The target was a YopX protein domain-containing protein from Paenibacillus.

Target sequence: MSVSHDSRKGDKIYVIEGFIAKPYFDEEDNFDIMASTRLDVGDSVEYIDWYDKYVGDNLYKNIQYKHHITGEILGAVETYFVTEEVWNGLLDYFKNSDA

Starting antibody Fv, numbered sequentially along each chain: VH: QVQLVQSGAEVKKPGSSVKVSCKASGGTLSDHVISWVRQAPGQGLEWMGWIIPISGNTNYAQKFQGRVIITADESSNTAYMELNSLKSEDTAVYYCAKEGVRDAYTLDPSNYGAFDIWGQGTMVTVSS VL: DIVLTQTPLSLPVSLGDQASISCRSSQSLLSPLLSPLLHWYLQKPGQSPKLLIYKVSNRASGVPDRFSGSGSGTDFTLKISRVEAEDLGVYFCSQLGAGSTFTFGAGTKLELK

Backbone model:
Amino acid sequence: MSVSHDSRKGDKIYVIEGFIAKPYFDEEDNFDIMASTRLDVGDSVEYIDWYDKYVGDNLYKNIQYKHHITGEILGAVETYFVTEEVWNGLLDYFKNSDA
Amino acid sequence: QVQLVQSGAEVKKPGSSVKVSCKASGGTLSDHVISWVRQAPGQGLEWMGWIIPISGNTNYAQKFQGRVIITADESSNTAYMELNSLKSEDTAVYYCAKEGVRDAYTLDPSNYGAFDIWGQGTMVTVSS
Amino acid sequence: DIVLTQTPLSLPVSLGDQASISCRSSQSLLSPLLSPLLHWYLQKPGQSPKLLIYKVSNRASGVPDRFSGSGSGTDFTLKISRVEAEDLGVYFCSQLGAGSTFTFGAGTKLELK
């Protein structure tokens, strides 16, 4: 299940694809000057909400989230995250495969 | 395109500190994430930490936490790595390297997390 | 931390041989939607490392097509279809994971018999 479908404000969600973090509602002129941190596979953040964001003519679901340490309100494409349930399932799957 | 040029070789005594510089040319340092990686003679590569120059945010390998300080100066387009309380085992070539960047708002088949440009290396010798 | 184990540590070859170098991770490199952040570097004698392959199988700019990477989960392989003299040196794998930390394998020295 996707993060936007299954999450509630305050839920812990996990990064499944690494990226350089950017502010929520990134404007077209908001380049690397707003890049304050990075998140990589296995890092967790606090879910706030989801929203649509255009890139050209295409509409992507994005996640508004809060950084656990800095408290920054940030945004990123939904596909960079999974729910805690999915994350724990992936950990269990790979533990069994490694055995 | 972007090049990373490091400061010259250093000979240091145990207990002292060293500060190695890494100057970017052909591009702006603040467009990147810069890592420091060292290599003792005849040994492998060891990641020390990274910096996001635009924000000053850093992350250090646990082994170096408390001894390493990575900084950046946008006005001189230069990153720095300072290693304190030097021991003979810190004798190594120290490299700076930059990573590919991935945008938070689009999937990008970039070389994110790969060190695509390396400095020439700086030999630091720690001897009594 | 994720440990990367490279085998062999030394690989003697003749020019023109096929070479195969293994990198095994202590945990699965989790990236079910995209390729794992597992990369390969070549360090020639007296030089800085250079990126060869990023994200398992993508050749960096200027890297000949005799180099190929493959693998998933814990097992990754770099292959050279026909070794040339310029390919000699030490090959390192690397990964980036949780906590935004990097690790490297110990290296594989490709050398003439």

All structures and effects on binding described here were computed by a predictive model, and none was measured experimentally.

The first variant, VH V33L + VH N57D, left predicted affinity about level with the starting design. VH L33 lay against target I20, as the valine had. VH D57 kept the hydrogen bond to target T37 but lost the one to the backbone of S36. Neither edit was kept.

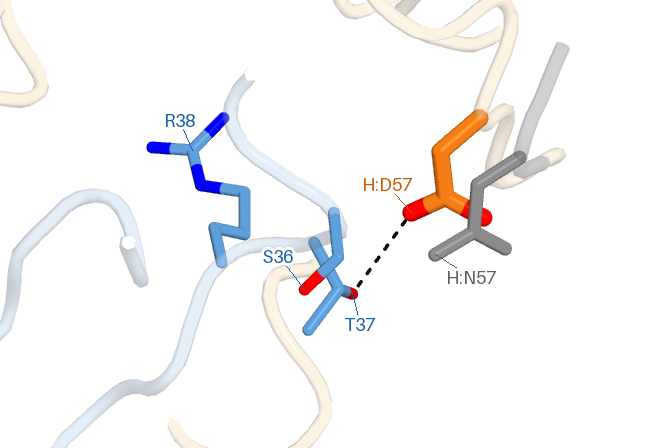
VH N57D is shown near target S36, T37 and R38, with the old side chain gray, the new one orange and target residues blue. Dashes in these pictures mark polar contacts in a single prediction; only those that persist from model to model count as bonds in the text.

VL S31T + VL F102Y also scored about the same as the starting design, which remained the running best. VL residue 31 went from grazing target I16 and E17 to grazing I16, V41 and F94. Either aromatic ring at VL 102 made only marginal contact with target R38.

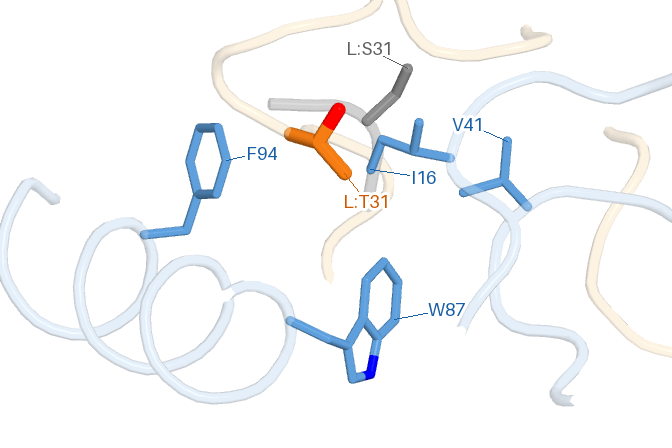
VL S31T is shown near target I16, V41, W87 and F94, with the old binder overlaid on the new pose.

With VH I54V + VL L29P, predicted affinity rose. The shorter VH V54 kept target A35 but gave up D32 and I33. VL P29 met target K95, where the leucine had had no stable partner. Elsewhere, VL Q27 gained a hydrogen bond to target D98, and VH V101 and VL L33 reached target I20 and V41, respectively, while VL L34 left target E17. Proline may have settled CDR-L1 into a better shape, although neither edit was tested alone. This variant became the running best.

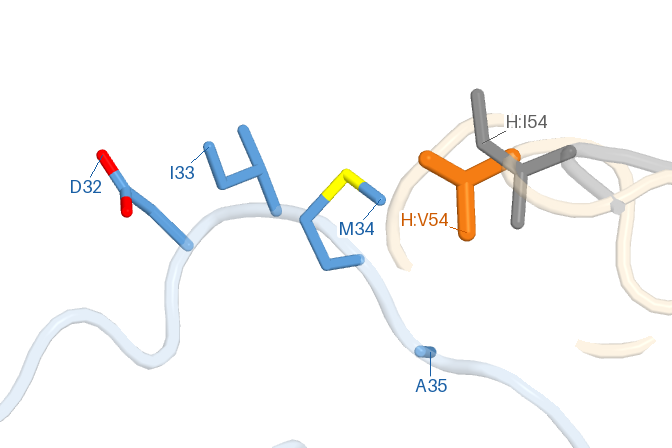
VH I54V is shown near target D32, I33, M34 and A35.

The modelled interaction was essentially unchanged by VH Y105F + VL A98L, and the pair was not adopted. VH F105 preserved the ring's contacts with target K22, K53, G75 and A76 while losing hydrogen bonds to the backbone of P23 and G75. This suggested that the ring mattered more than the hydroxyl. VL residue 98 only brushed target V41 in either form.

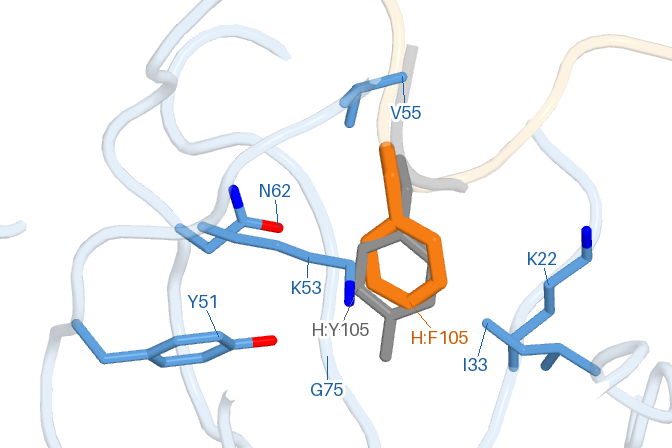
VH Y105F is shown among target residues including K22, K53, V55 and G75.

VH D103Y + VH Y112D was expected to hurt binding. VH Y103 lost the aspartate's salt bridge with target K22 and the backbone hydrogen bond to Y80. VH Y112 had covered target G18, F19 and D40 and hydrogen-bonded to R38, D40 and the F19 backbone, whereas aspartate held no lasting contact. Either loss could have explained the result, and both edits were discarded.

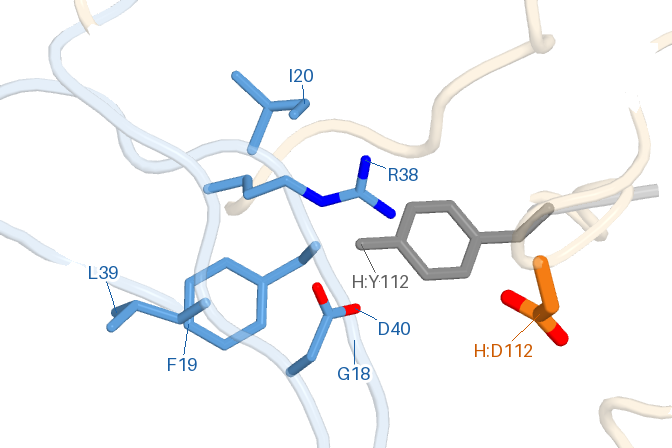
VH Y112D is shown near target G18, F19, I20, R38 and D40.

Predicted affinity fell below the running best with VH R102L + VL F102D. VH L102 still lay against target F19 and Y80 and paired with the I20 backbone, but it could not replace arginine's salt bridge with E17 or its hydrogen bond to the G18 backbone. VL D102 lost the faint contact with target R38, and VH Y112 lost its hydrogen bonds to target F19 and R38 while gaining one to G18. The missing charge pair was one plausible cause.

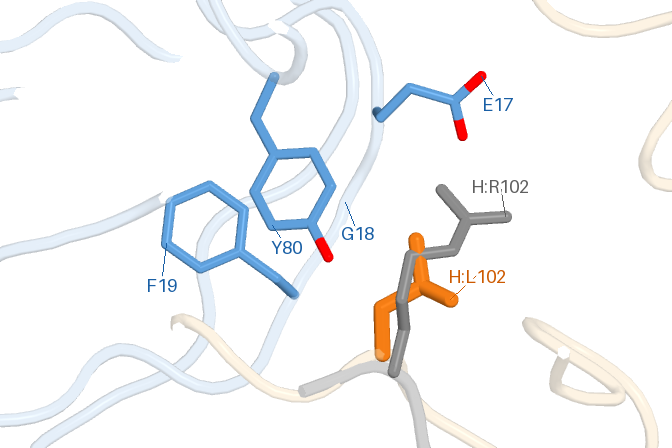
VH R102L is shown near target E17, G18, F19 and Y80.

The variant VH Y105K + VL L33A was expected to be a weaker binder and was dropped. VH K105 abandoned the tyrosine's contacts and merely skimmed target V55. A flexible, positive side chain was probably a poor substitute for a ring between target K22 and K53. VL A33 also lost the leucine's hydrophobic contacts with target V41, W87 and F94, so the cost could not be assigned to one edit.

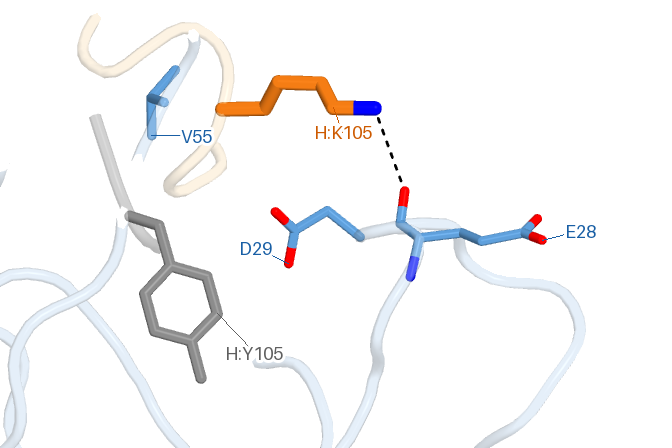
VH Y105K is shown near target E28, D29 and V55, with the old binder overlaid on the new pose.

VH Y105I + VL L30T scored below the running best. VH I105 touched target K53 and V55 but lost K22, G75, A76 and the tyrosine's hydrogen bonds. VL T30 retained the contact with target W87. Further losses separated VH A104 from target K22 and VH N57 from target T37. Compared with the tolerated phenylalanine, this hinted that VH 105 needed a flat ring as well as hydrophobicity.

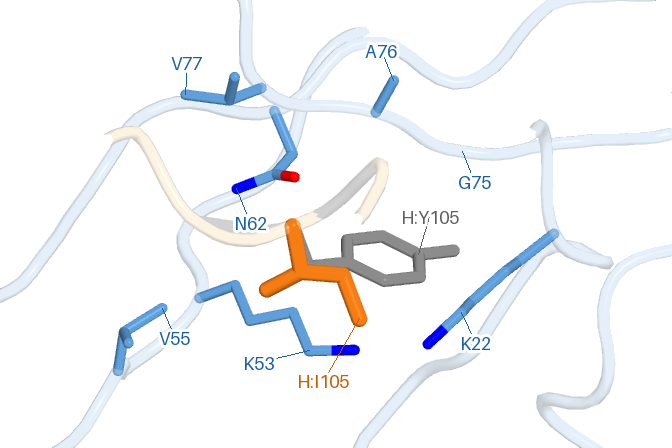
VH Y105I is shown among target residues including K22, K53, V55, G75 and A76.

The modelled interaction became much weaker with VL L30P + VL F102I. VL P30 still met target W87, and VL I102 lost only a glancing contact with target R38, so these direct contacts did not explain so large a drop. Elsewhere, VL L33 left target V41, and hydrogen bonds from VL Q27 to target D98 and from VH Y112 to target F19 disappeared. A second consecutive proline may have distorted CDR-L1, or the ring at VL 102 may have supported neighbouring loops. The running best was retained.

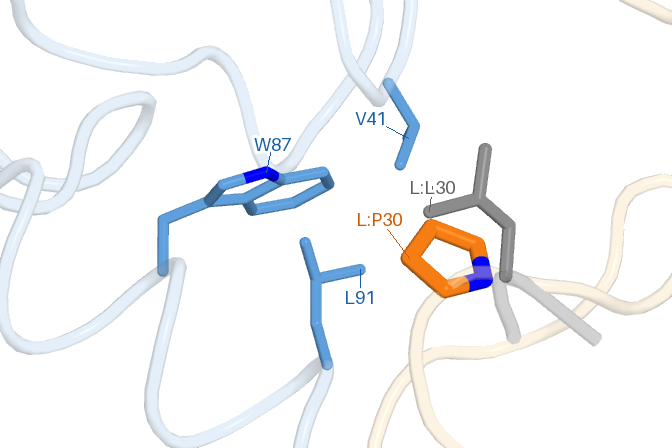
VL L30P is shown near target V41, W87 and L91.

VH V54N + VH N57R made no appreciable difference to predicted affinity and was not carried forward. VH N54 kept target A35, hydrogen-bonded to its backbone and also reached M34. VH R57 maintained a hydrogen bond to target T37 but no longer nestled against it. VH 57 had now accepted either charge, which suggested a permissive position.

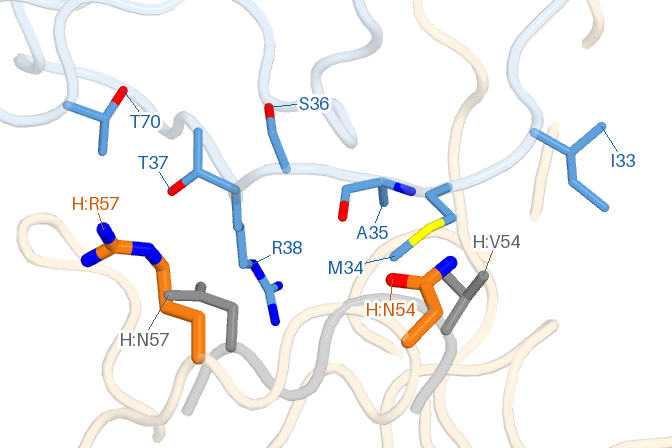
VH V54N + VH N57R is shown near target residues including M34, A35, S36 and T37.

VH W50D + VH I52R was expected to hurt binding severely and was rejected. In the running best, VH W50 lay against target R38 and VH I52 against target T37. The variant could not be placed reliably on the target, so its contacts could not be interpreted. Replacing both hydrophobic side chains with charged ones probably removed a supporting surface for this target strand.

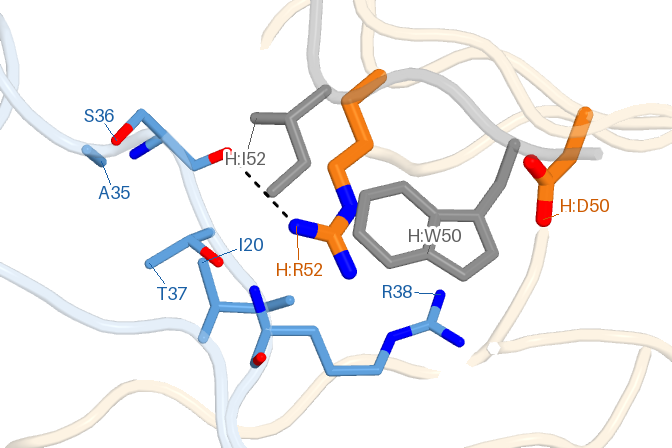
VH W50D + VH I52R is shown with target I20, A35, S36, T37 and R38.

For VH S55R + VL S100T, predicted affinity fell relative to the running best. VH R55 rested against target A35 and S36 but lost the serine's hydrogen bond to the S36 backbone. VL T100 stayed beside target R38 and touched D40, but no longer hydrogen-bonded to it. Both edits thus traded a hydrogen bond for bulk, a possible reason for the decline.

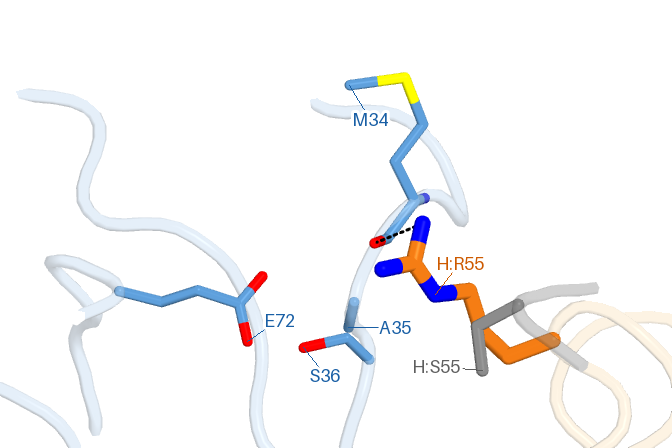
VH S55R is shown near target M34, A35, S36 and E72.

The modelled interaction got stronger with VH D31N + VH L107D. VH D31 had lacked a stable partner, and in the starting design it had sat near the like charge of target D32. Neutral VH N31 hydrogen-bonded to the backbone of target I33. VH D107 gave up the leucine's contacts with target Y60 and Y80, kept V77 and gained a hydrogen bond to T79. The backbone of VH Y105 also bonded to target N62, although VH R102 lost its backbone pairing with target I20. The new polar contacts may have outweighed the losses, and both edits joined the running best.

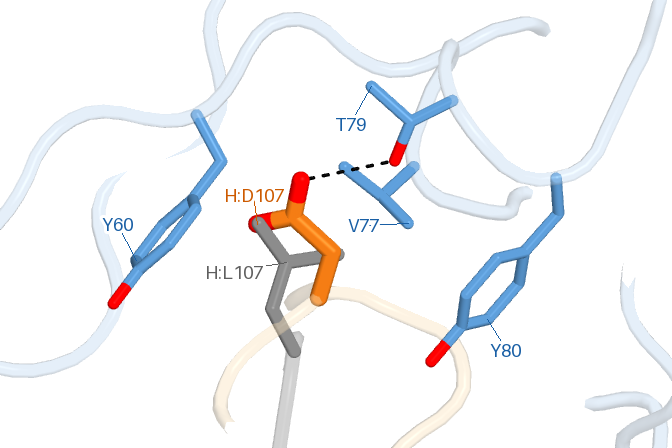
VH L107D is shown near target Y60, V77, T79 and Y80.

VH Y105I + VL L33I scored far below this new running best. VH I105 kept target K53 and the backbone bond to N62, but lost K22, I33, G75 and the hydrogen bond to the P23 backbone. VH A104 also left target F19, and VH D108 left target Y60. VL I33 engaged target I16, V41, W87 and F94, where the leucine had only grazed F94. Because the variant declined despite these additions, loss of the ring at VH 105 seemed the likelier cause.

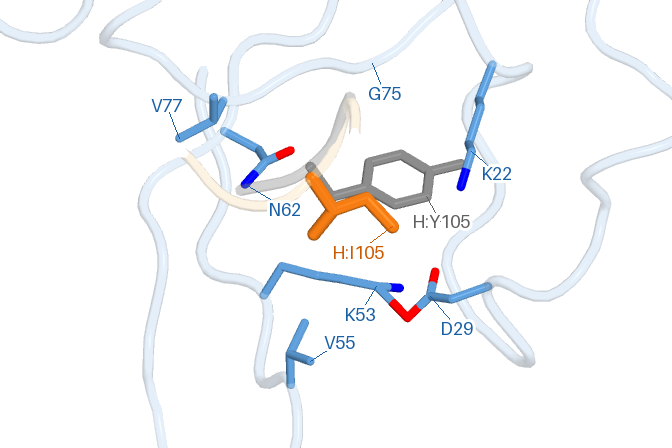
VH Y105I is shown among target residues including K22, K53, N62 and G75.

VH S30R + VL P32I was expected neither to help nor to hurt, and was set aside. VH R30 just reached target M34, where serine had had no persistent contact. VL I32 lost the proline's contact with target F94, and VH N57 lost its hydrogen bond to target T37. These contacts appeared to be peripheral.

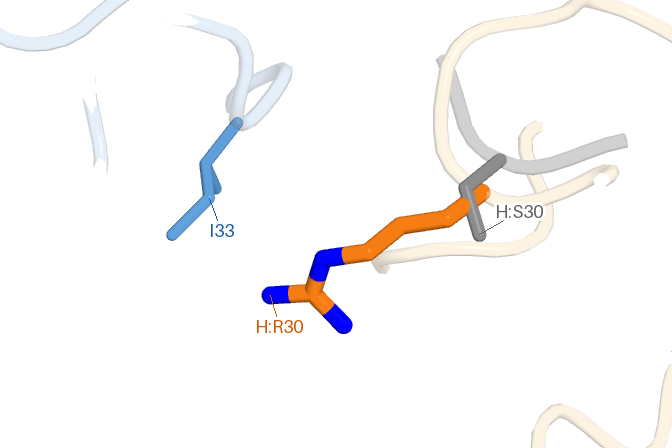
VH S30R is shown near target I33.

The variant VH N31S + VH A104I was expected to be a much weaker binder than the running best. VH S31 lost the hydrogen bond to the target I33 backbone. VH I104 kept target F19, K22 and the backbone pairing with V77, and added A21 and Y80. However, neighbouring VH D103 lost both its salt bridge with target K22 and its backbone bond to Y80. The branched side chain may have crowded the loop out of position, though its effect was not isolated.

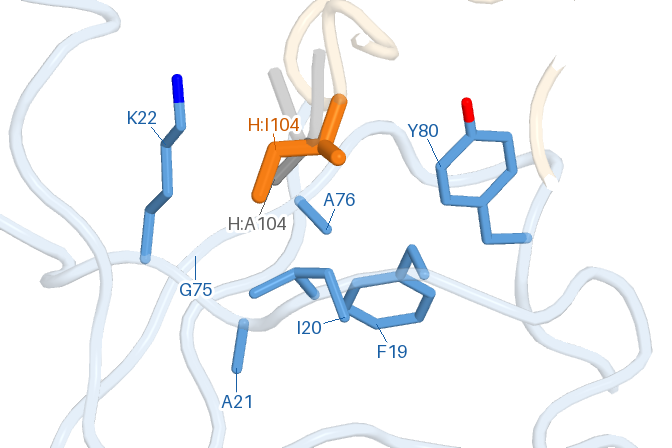
VH A104I is shown among target residues including F19, A21, K22 and Y80.

The best design overall carried VH D31N + VH I54V + VH L107D + VL L29P. Its predicted affinity was far above that of the starting design, and its interface was modelled with confidence.

Final sequence: VH: QVQLVQSGAEVKKPGSSVKVSCKASGGTLSNHVISWVRQAPGQGLEWMGWIIPVSGNTNYAQKFQGRVIITADESSNTAYMELNSLKSEDTAVYYCAKEGVRDAYTDDPSNYGAFDIWGQGTMVTVSS VL: DIVLTQTPLSLPVSLGDQASISCRSSQSPLSPLLSPLLHWYLQKPGQSPKLLIYKVSNRASGVPDRFSGSGSGTDFTLKISRVEAEDLGVYFCSQLGAGSTFTFGAGTKLELK

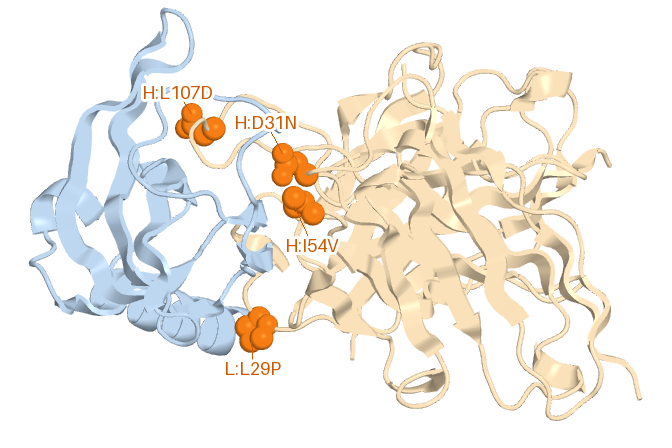
The final complex is shown with the target pale blue, the binder pale orange and side chains that differ from the start as orange spheres.

Although edits were only tested in pairs, the predictions favored an interface carried by CDR-H3. Its preferred pattern was arginine at VH 102 for target E17, aspartate at VH 103 for target K22, a small residue at VH 104 and an aromatic ring at VH 105 between target K22 and K53. Tyrosine at VH 112 covered target G18 to I20 and bonded to R38. Around target T37 and R38, the predictions favored keeping hydrophobic VH W50 and VH I52, the small hydroxyl of VL S100 for target D40, and serine at VH 55. The untested VH E99 formed a salt bridge with target R38.

At the edges, the favored design offered neutral VH N31 to the target I33 backbone and VH D107 to target T79. VH V54 met target A35, while CDR-L1, with proline at VL 29 and leucines at VL 30 and VL 34, covered hydrophobic target I16, V41 and W87. The predictions argued against losing the ring at VH 105 or VH 112, removing the CDR-H3 salt bridges or enlarging VH 104. They also disfavored charging VH 50 and VH 52 together, and combining proline at VL 30 with loss of the ring at VL 102.